# Reading a nanobody interface with glutathione S-transferase Z1

The target is glutathione S-transferase Z1 from Arabidopsis thaliana. Its site spans helices and loops, mixing charged side chains with hydrophobic patches.

Target sequence: MANSGEEKLKLYSYWRSSCAHRVRIALALKGLDYEYIPVNLLKGDQFDSDFKKINPMGTVPALVDGDVVINDSFAIIMYLDEKYPEPPLLPRDLHKRAVNYQAMSIVLSGIQPHQNLAVIRYIEEKINVEEKTAWVNNAITKGFTALEKLLVNCAGKHATGDEIYLADLFLAPQIHGAINRFQINMEPYPTLAKCYESYNELPAFQNALPEKQPDAPSSTI

Starting nanobody: QVQLQESGGGLVQAGGSLRLSCAASGRIFSNNAMGWYRQAPGKEREFVATITVVGSTNYADSVKGRFTISRDNAKNTVYLQMNSLKPEDTAVYYCAAVDDLILGPGKRVSDVDYWGQGTQVTVSS

In silico complex, binder last:
Amino acid sequence: MANSGEEKLKLYSYWRSSCAHRVRIALALKGLDYEYIPVNLLKGDQFDSDFKKINPMGTVPALVDGDVVINDSFAIIMYLDEKYPEPPLLPRDLHKRAVNYQAMSIVLSGIQPHQNLAVIRYIEEKINVEEKTAWVNNAITKGFTALEKLLVNCAGKHATGDEIYLADLFLAPQIHGAINRFQINMEPYPTLAKCYESYNELPAFQNALPEKQPDAPSSTI
Amino acid sequence: QVQLQESGGGLVQAGGSLRLSCAASGRIFSNNAMGWYRQAPGKEREFVATITVVGSTNYADSVKGRFTISRDNAKNTVYLQMNSLKPEDTAVYYCAAVDDLILGPGKRVSDVDYWGQGTQVTVSS
């Protein structure tokens, strides 16, 4: 079959963004070539009028597939999974599929909103930096406790067995950030830690690492 | 491109005072925590002080009570006021931009995204 991508996929990404990290994993798992377009969040590039034309919300990631523009990492991943169904990112088993959605939802709804810059700056401004730190740490540790309990009896090599699915795409970036940005100790979460170690062996996850991206600082060792 | 420009270094007697400045591009200044780090000859670069976007400050124990970090939003400039200077404060001082989201127990050198070129501070006995 000829490559139907006359235009290369384009990913608007920031190397340290956990949401963009999820999509890079999906693209790598699907074996999809793409143009990496950096949006430097530290410089505020997401607020540029040119980027606002791509994504009015001013967030990364954004995927461009010809005339189709998709924002939000979950929406992008589901789009890619339907358009490029192999390998599948969701299992056919109803219960296992529901667990994958639960794991994703804990990250998206339970952890990530509490890490939002506007939220943590508001807490810092109205209370102090210690409460900002406690707020973020409590959200992550509560979410990881819930994830550990969810996955302990269904994990194999990966979150819901021996195959990579949606849960793994959301776990890997969340755990990476927890360790490297928030210095969370993973000892209380042995199931999550084991999953994370398994991702380090997979080329798709290795290639998607924030420190491997073109816009990562060159001095990261 | 991020541009961080330090100034205000120099030679000062022990017990004296010095004020360092760091001019940053407006978007870098408004979107990042700013900080000061220092490197003495033969030693590793170490944290001195940070100030977040909303103005919260943090200091290394060795400088608490003597150094004050501040920011001037109108000038996109961060300052380090150094009082009661000691010979052990002698170092190259670097301005830094750091992602506000990094919450580690200290301000690790590895957390810095952008560095200035540095300015020499020498404190004589």

Every structure and binding outcome here comes from computation, not experiment. Numbering is sequential along each chain rather than by an antibody scheme. Mutated residues belong to the binder, and their contact partners to the target. Each round mutates the incumbent, the best design so far, and is judged against it.

## CDR3 and CDR2 along the helices

Problem 1. In CDR3, Leu101 rests against the target's Leu117, Ile120, Arg181 and Phe182, Gly104 grazes Gln183, and Pro105 has no lasting contact. What does L101I+G104N+P105G do?

Solution. Predicted affinity is about the same, so the incumbent stays. Ile101 loses Leu117, while Asn104 hydrogen-bonds to Gln183. Gains and losses may cancel.

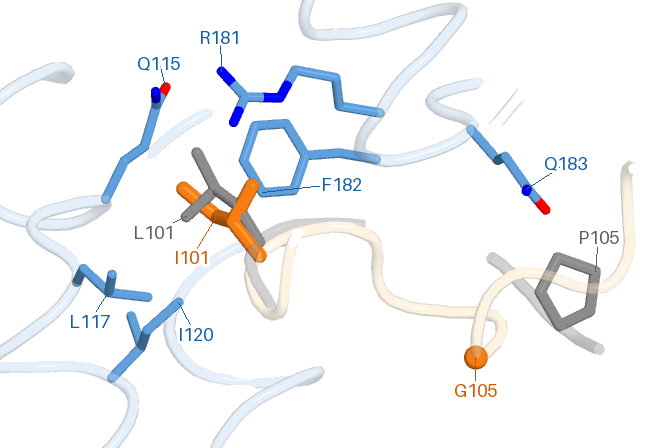
L101I and P105G near target Leu117, Ile120, Arg181 and Phe182, with old side chains gray, new ones orange and target residues blue. In every panel, a dashed line is a polar contact in that particular model; the description keeps to bonds found in a majority of the models.

Problem 2. Ser56 in CDR2 hydrogen-bonds to the target's Glu124. How does S56N fare?

Solution. Predicted affinity decreases sharply, and no reliable pose emerges. The longer amide may not fit where a small hydroxyl does.

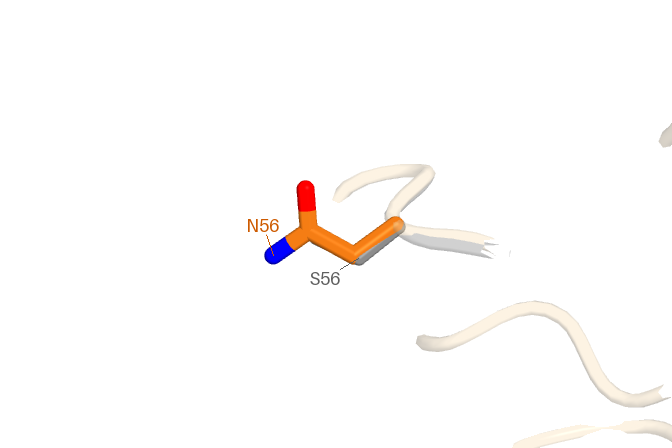
S56N, with the old binder overlaid on the new pose and no target residue near enough to draw.

Problem 3. Arg108 in CDR3 hydrogen-bonds to the target's Asn180 backbone and lies against Gln183. What follows from R108Y?

Solution. The mutation is computed to be unfavorable. The binder's placement becomes uncertain, but tyrosine plausibly lacks arginine's flexible reach to that backbone.

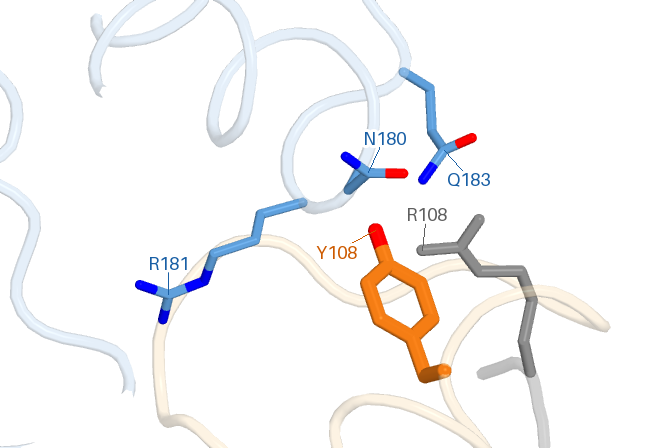
R108Y with target Asn180, Arg181 and Gln183.

Problem 4. Pro105 in CDR3 has no regular partner. What is the effect of P105Y?

Solution. It is predicted to be tolerated, leaving the incumbent in place. Tyr105 reaches the target's Val129, apparently to little effect.

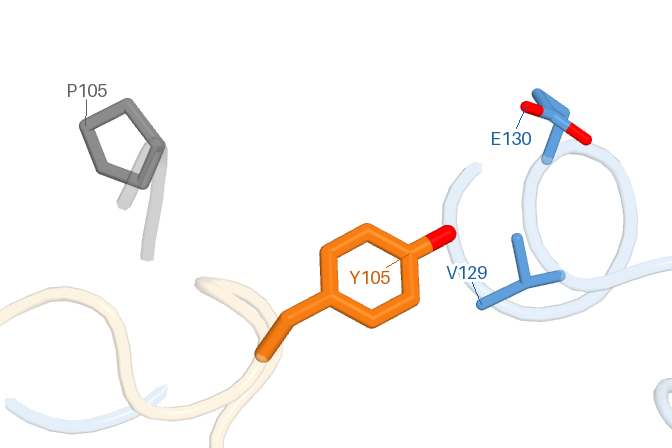
P105Y with target Val129 and Glu130, the old binder overlaid on the new pose.

## Around target Arg121, Glu124 and Arg16

Problem 5. Asn31 in CDR1 makes a backbone hydrogen bond to the target's Arg121, Val54 in CDR2 touches Arg121, Glu124 and Glu125, and Pro105 is free. What does N31D+V54F+P105V do?

Solution. The set is predicted to destabilize the complex greatly, leaving no dependable pose. Phenylalanine might crowd the helix, but no mutation can be singled out.

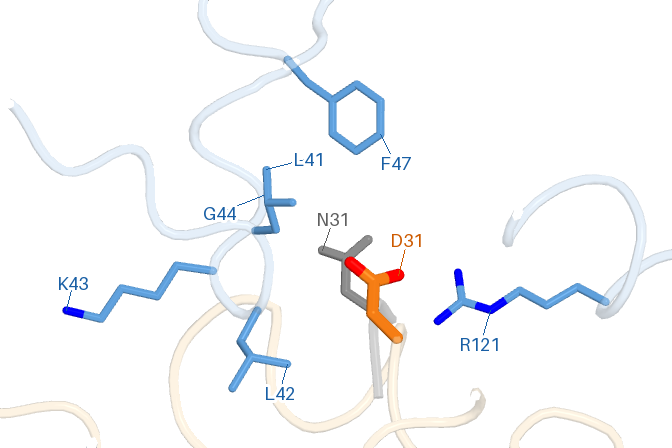
N31D with target Leu42, Lys43 and Arg121.

Problem 6. Val54 lies by the target's Glu124 and Glu125, Leu101 by Ile120 and Arg181, and CDR3's Leu103 by Lys132, Val136 and Phe182. What about V54D+L101R+L103T?

Solution. This is expected to be a far weaker binder, and its contacts cannot be assigned. Like charges may repel at positions 54 and 101, and threonine offers less hydrophobic surface.

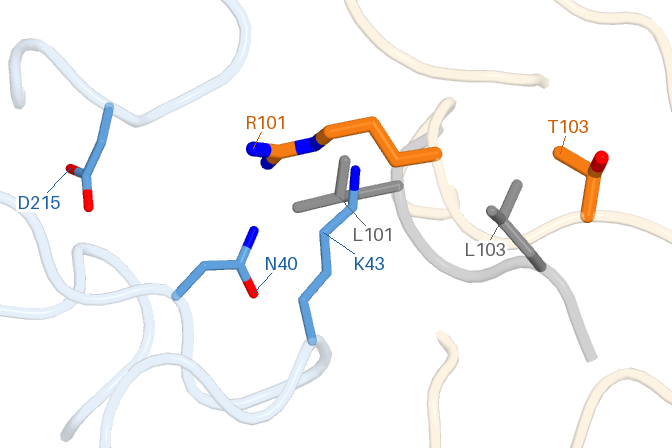
L101R and L103T with target Asn40, Lys43 and Asp215, the old binder overlaid on the new pose.

Problem 7. Val54 nestles against the target's Arg121, Glu124 and Glu125. What happens with V54G alone?

Solution. Predicted affinity decreases, and the pose is unresolved. Glycine probably gives up side-chain contact and loosens CDR2.

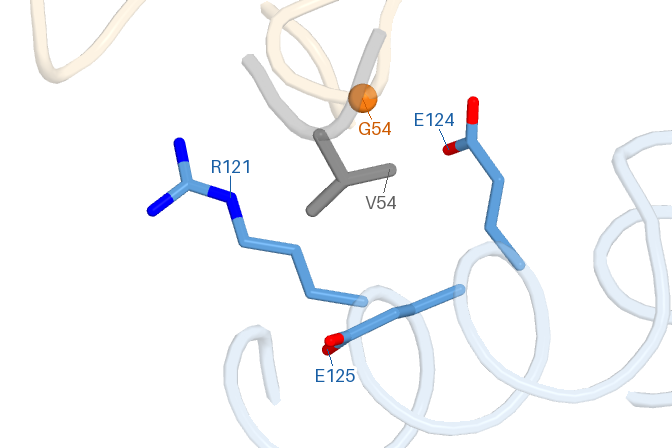
V54G with target Arg121, Glu124 and Glu125.

Problem 8. Ser56 bonds to the target's Glu124, Pro105 is free, and CDR3's Asp113 forms a salt bridge with Arg16 and touches Leu42. How does S56M+P105N+D113Y fare?

Solution. It is predicted to be very damaging, with no trustworthy pose. Removing both the hydroxyl and the charge is a likely cause, though their shares are unknown.

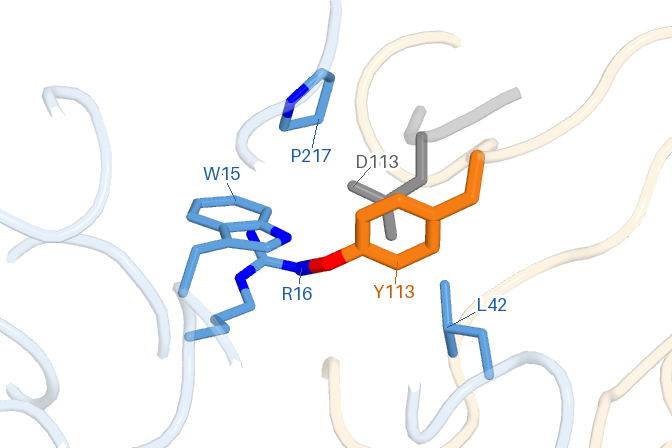
D113Y with target Trp15, Arg16, Leu42 and Pro217.

## CDR3 beside target Arg181

Problem 9. Ile102 only brushes the target's Arg16 and Arg181. What does I102L change?

Solution. Predicted affinity hardly moves, and the incumbent stays. Leu102 settles against Arg181, perhaps offset by lost hydrogen bonds from the binder's Leu103 and Asn32.

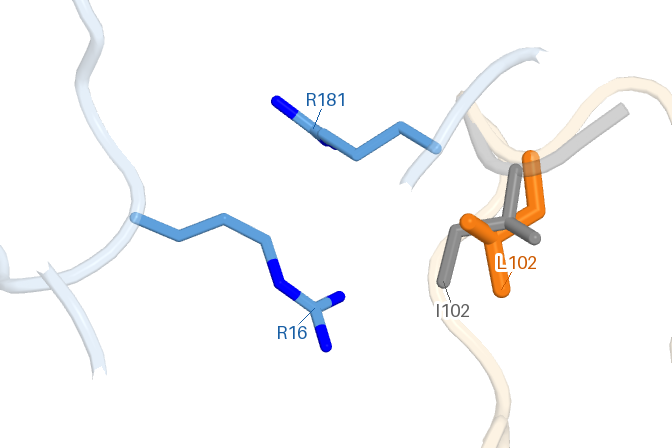
I102L with target Arg16 and Arg181.

Problem 10. What if the same lightly engaged isoleucine becomes a large aromatic, as in I102W?

Solution. The mutation is computed to be about neutral and is not kept. Trp102 meets the target's Arg181 and Gln183, while binder Leu103 trades its backbone bond to Arg181 for one to Thr133. There seems to be room here, but little reward.

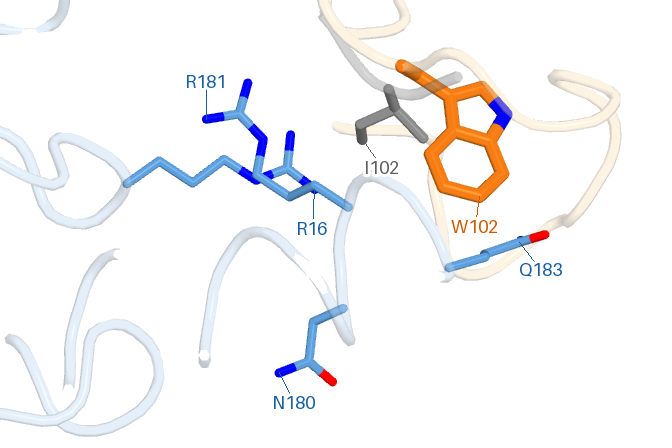
I102W with target Arg16, Asn180, Arg181 and Gln183.

## CDR1 and the middle of CDR3

Problem 11. Asn31 bonds through its backbone to the target's Arg121, Asp100 forms a salt bridge with that arginine, and Lys107 has no steady partner. What does N31I+D100E+K107P do?

Solution. Predicted affinity increases, making this the incumbent. Ile31 adds contact with Leu42, Glu100 keeps the salt bridge despite nearing the like-charged Glu124, and Pro107 stays free. Proline might stiffen the loop, but the contributions are not separated.

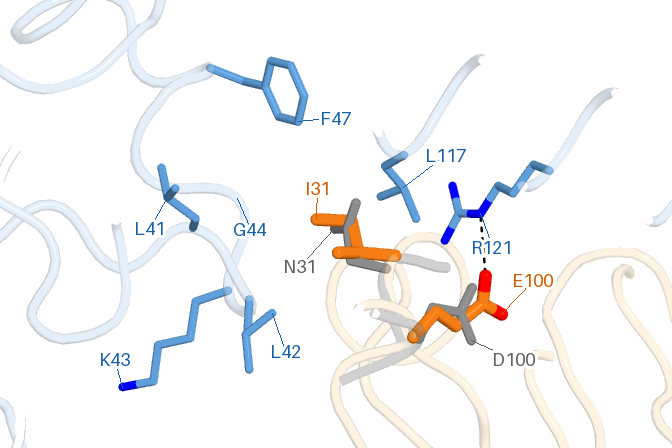
N31I and D100E with target Leu42, Leu117 and Arg121.

Problem 12. Gly104 skims the target's Gln183. How does G104N fare by itself?

Solution. It is predicted to stabilize the complex and is carried forward. Asn104 hydrogen-bonds to Thr133, while binder Asp99 gains contacts with Tyr14 and Arg16 and loses its bridge to Arg181. In round 1, Asn104 bonded to Gln183 instead, so its value probably depends on the surrounding loop.

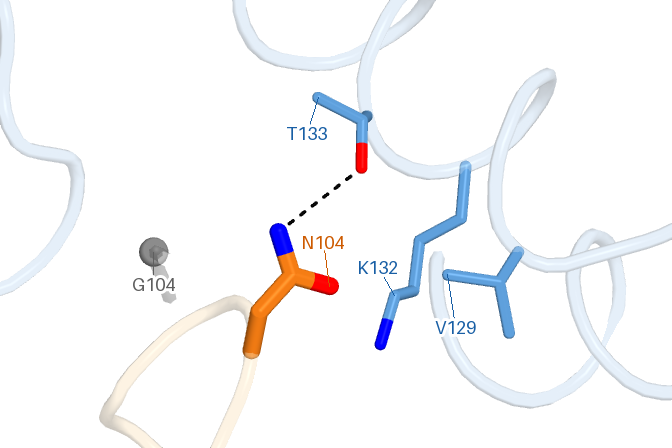
G104N with target Val129, Lys132 and Thr133, the old binder overlaid on the new pose.

Problem 13. Ile31 touches the target's Leu42 and makes a backbone bond to Arg121. What comes of the reversal I31N?

Solution. It is predicted to be advantageous and gives a new incumbent. Asn31 keeps the backbone bond, and binder Arg27 gains a hydrogen bond to the Lys43 backbone and a salt bridge with Asp45. This suggests that round 11 owed its gain to D100E, K107P or both.

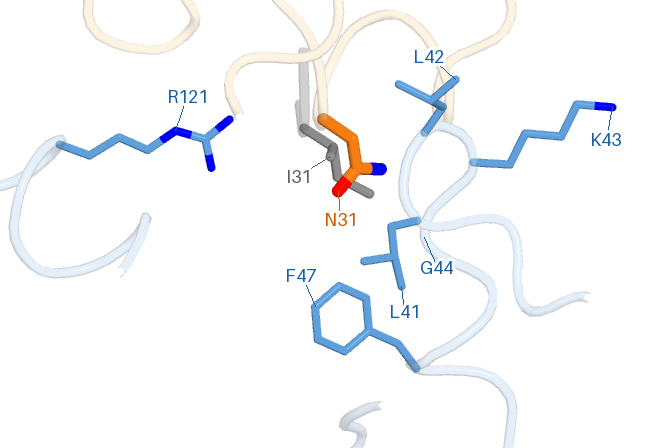
I31N with target Leu42, Lys43 and Arg121.

## Around target Arg16 and Phe182

Problem 14. Asn58 in CDR2 and Pro107 lack lasting contacts, while Asp113 pairs with the target's Arg16 and touches Leu42. What does N58K+P107D+D113E do?

Solution. The variant is expected to be a weaker binder. Glu113 keeps both partners and adds Trp15 and Pro217, but binder Arg27 loses its newly gained bonds. That loss, or removing the proline, may outweigh the additions.

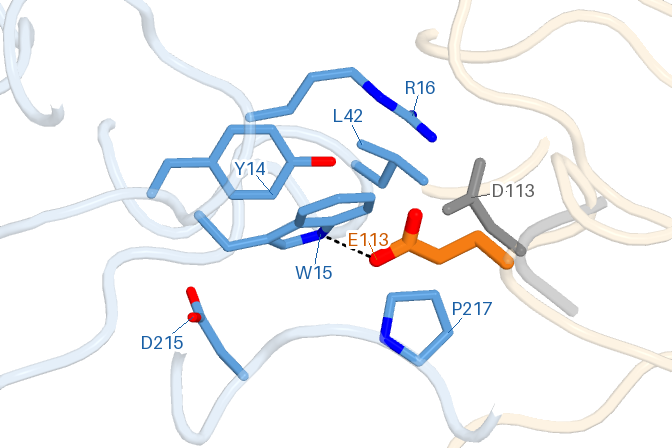
D113E with target Trp15, Arg16, Leu42 and Pro217.

Problem 15. Leu101 now lies against the target's Tyr14, Arg16 and Arg181. What about L101I alone?

Solution. Predicted affinity is essentially unchanged, and leucine stays. Ile101 loses Tyr14 but keeps both arginines, suggesting that either aliphatic shape fits.

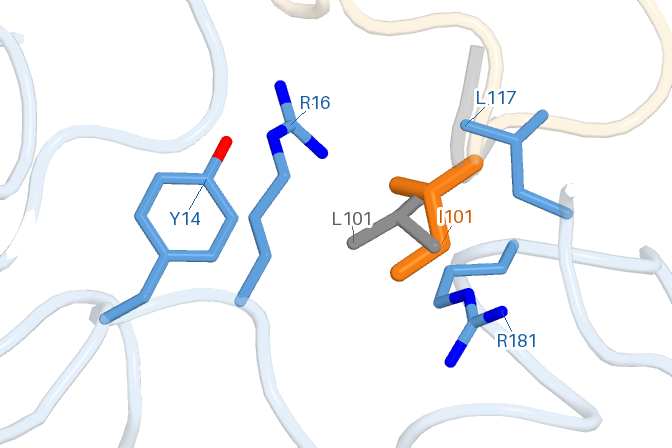
L101I with target Tyr14, Arg16, Leu117 and Arg181.

Problem 16. Leu103 contacts the target's Lys132, Thr133, Val136 and Phe182, with backbone bonds to Lys132 and Arg181. How does L103I fare?

Solution. The swap is predicted to be tolerated but does not displace the incumbent. Ile103 loses only Thr133, so its similar side chain probably does much the same job.

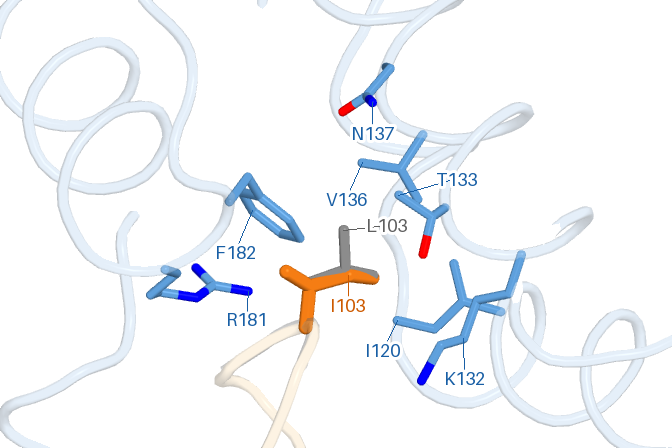
L103I with target Lys132, Thr133, Val136, Arg181 and Phe182.

Problem 17. Asn31 bonds to the target's Arg121, while in CDR3 Val109 leans on Ile221 and Asp111 grazes Arg16. What follows from N31H+V109F+D111M?

Solution. The combination is computed to be strongly unfavorable. With no credible pose, the contacts cannot explain why.

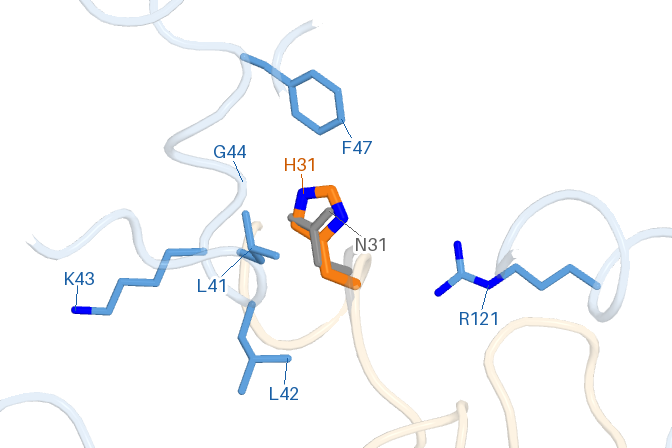
N31H with target Leu42, Lys43 and Arg121.

## The whole interface

The best design is the incumbent from round 13, carrying D100E+G104N+K107P. Its modelled interface is confident, and it is expected to be a far stronger binder than the start.

Final nanobody: QVQLQESGGGLVQAGGSLRLSCAASGRIFSNNAMGWYRQAPGKEREFVATITVVGSTNYADSVKGRFTISRDNAKNTVYLQMNSLKPEDTAVYYCAAVDELILNPGPRVSDVDYWGQGTQVTVSS

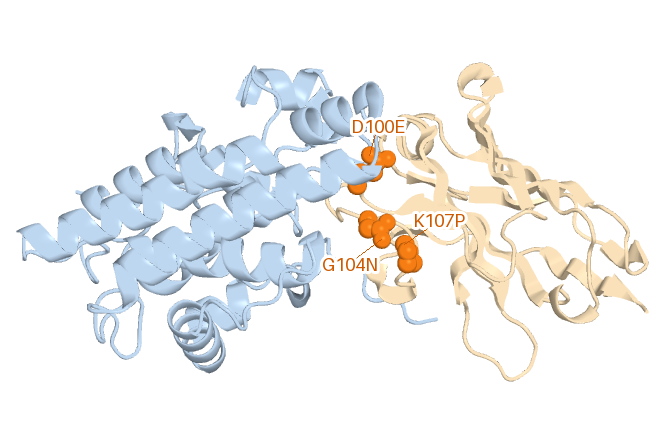
The final complex, with the target pale blue, the binder pale orange and side chains that differ from the start as orange spheres.

The predictions favor acidic binder residues facing the target's arginines: Asp99 and Asp113 at Arg16, and Glu100 at Arg121. They favor aliphatic side chains at binder positions 101 and 103, against Arg181 and the Val136 and Phe182 patch. In this loop, Asn104 supplies a hydrogen bond to Thr133, Arg108 reaches the Asn180 backbone, and Pro107 may support the shape.

In CDR2, the preferred residues are compact Val54 and small, polar Ser56 against the target's Glu124. In CDR1, Arg27 pairs with the target's Asp45 and Asp48, and asparagine is favored over isoleucine at position 31.

Binder positions 102 and 105 accept larger residues without predicted benefit. The predictions argue against lengthening Ser56, reducing Val54 to glycine or replacing Arg108 with tyrosine. Less certainly, since the evidence comes from combined mutations, they also discourage putting charges at the hydrophobic contacts or removing the acid at position 113.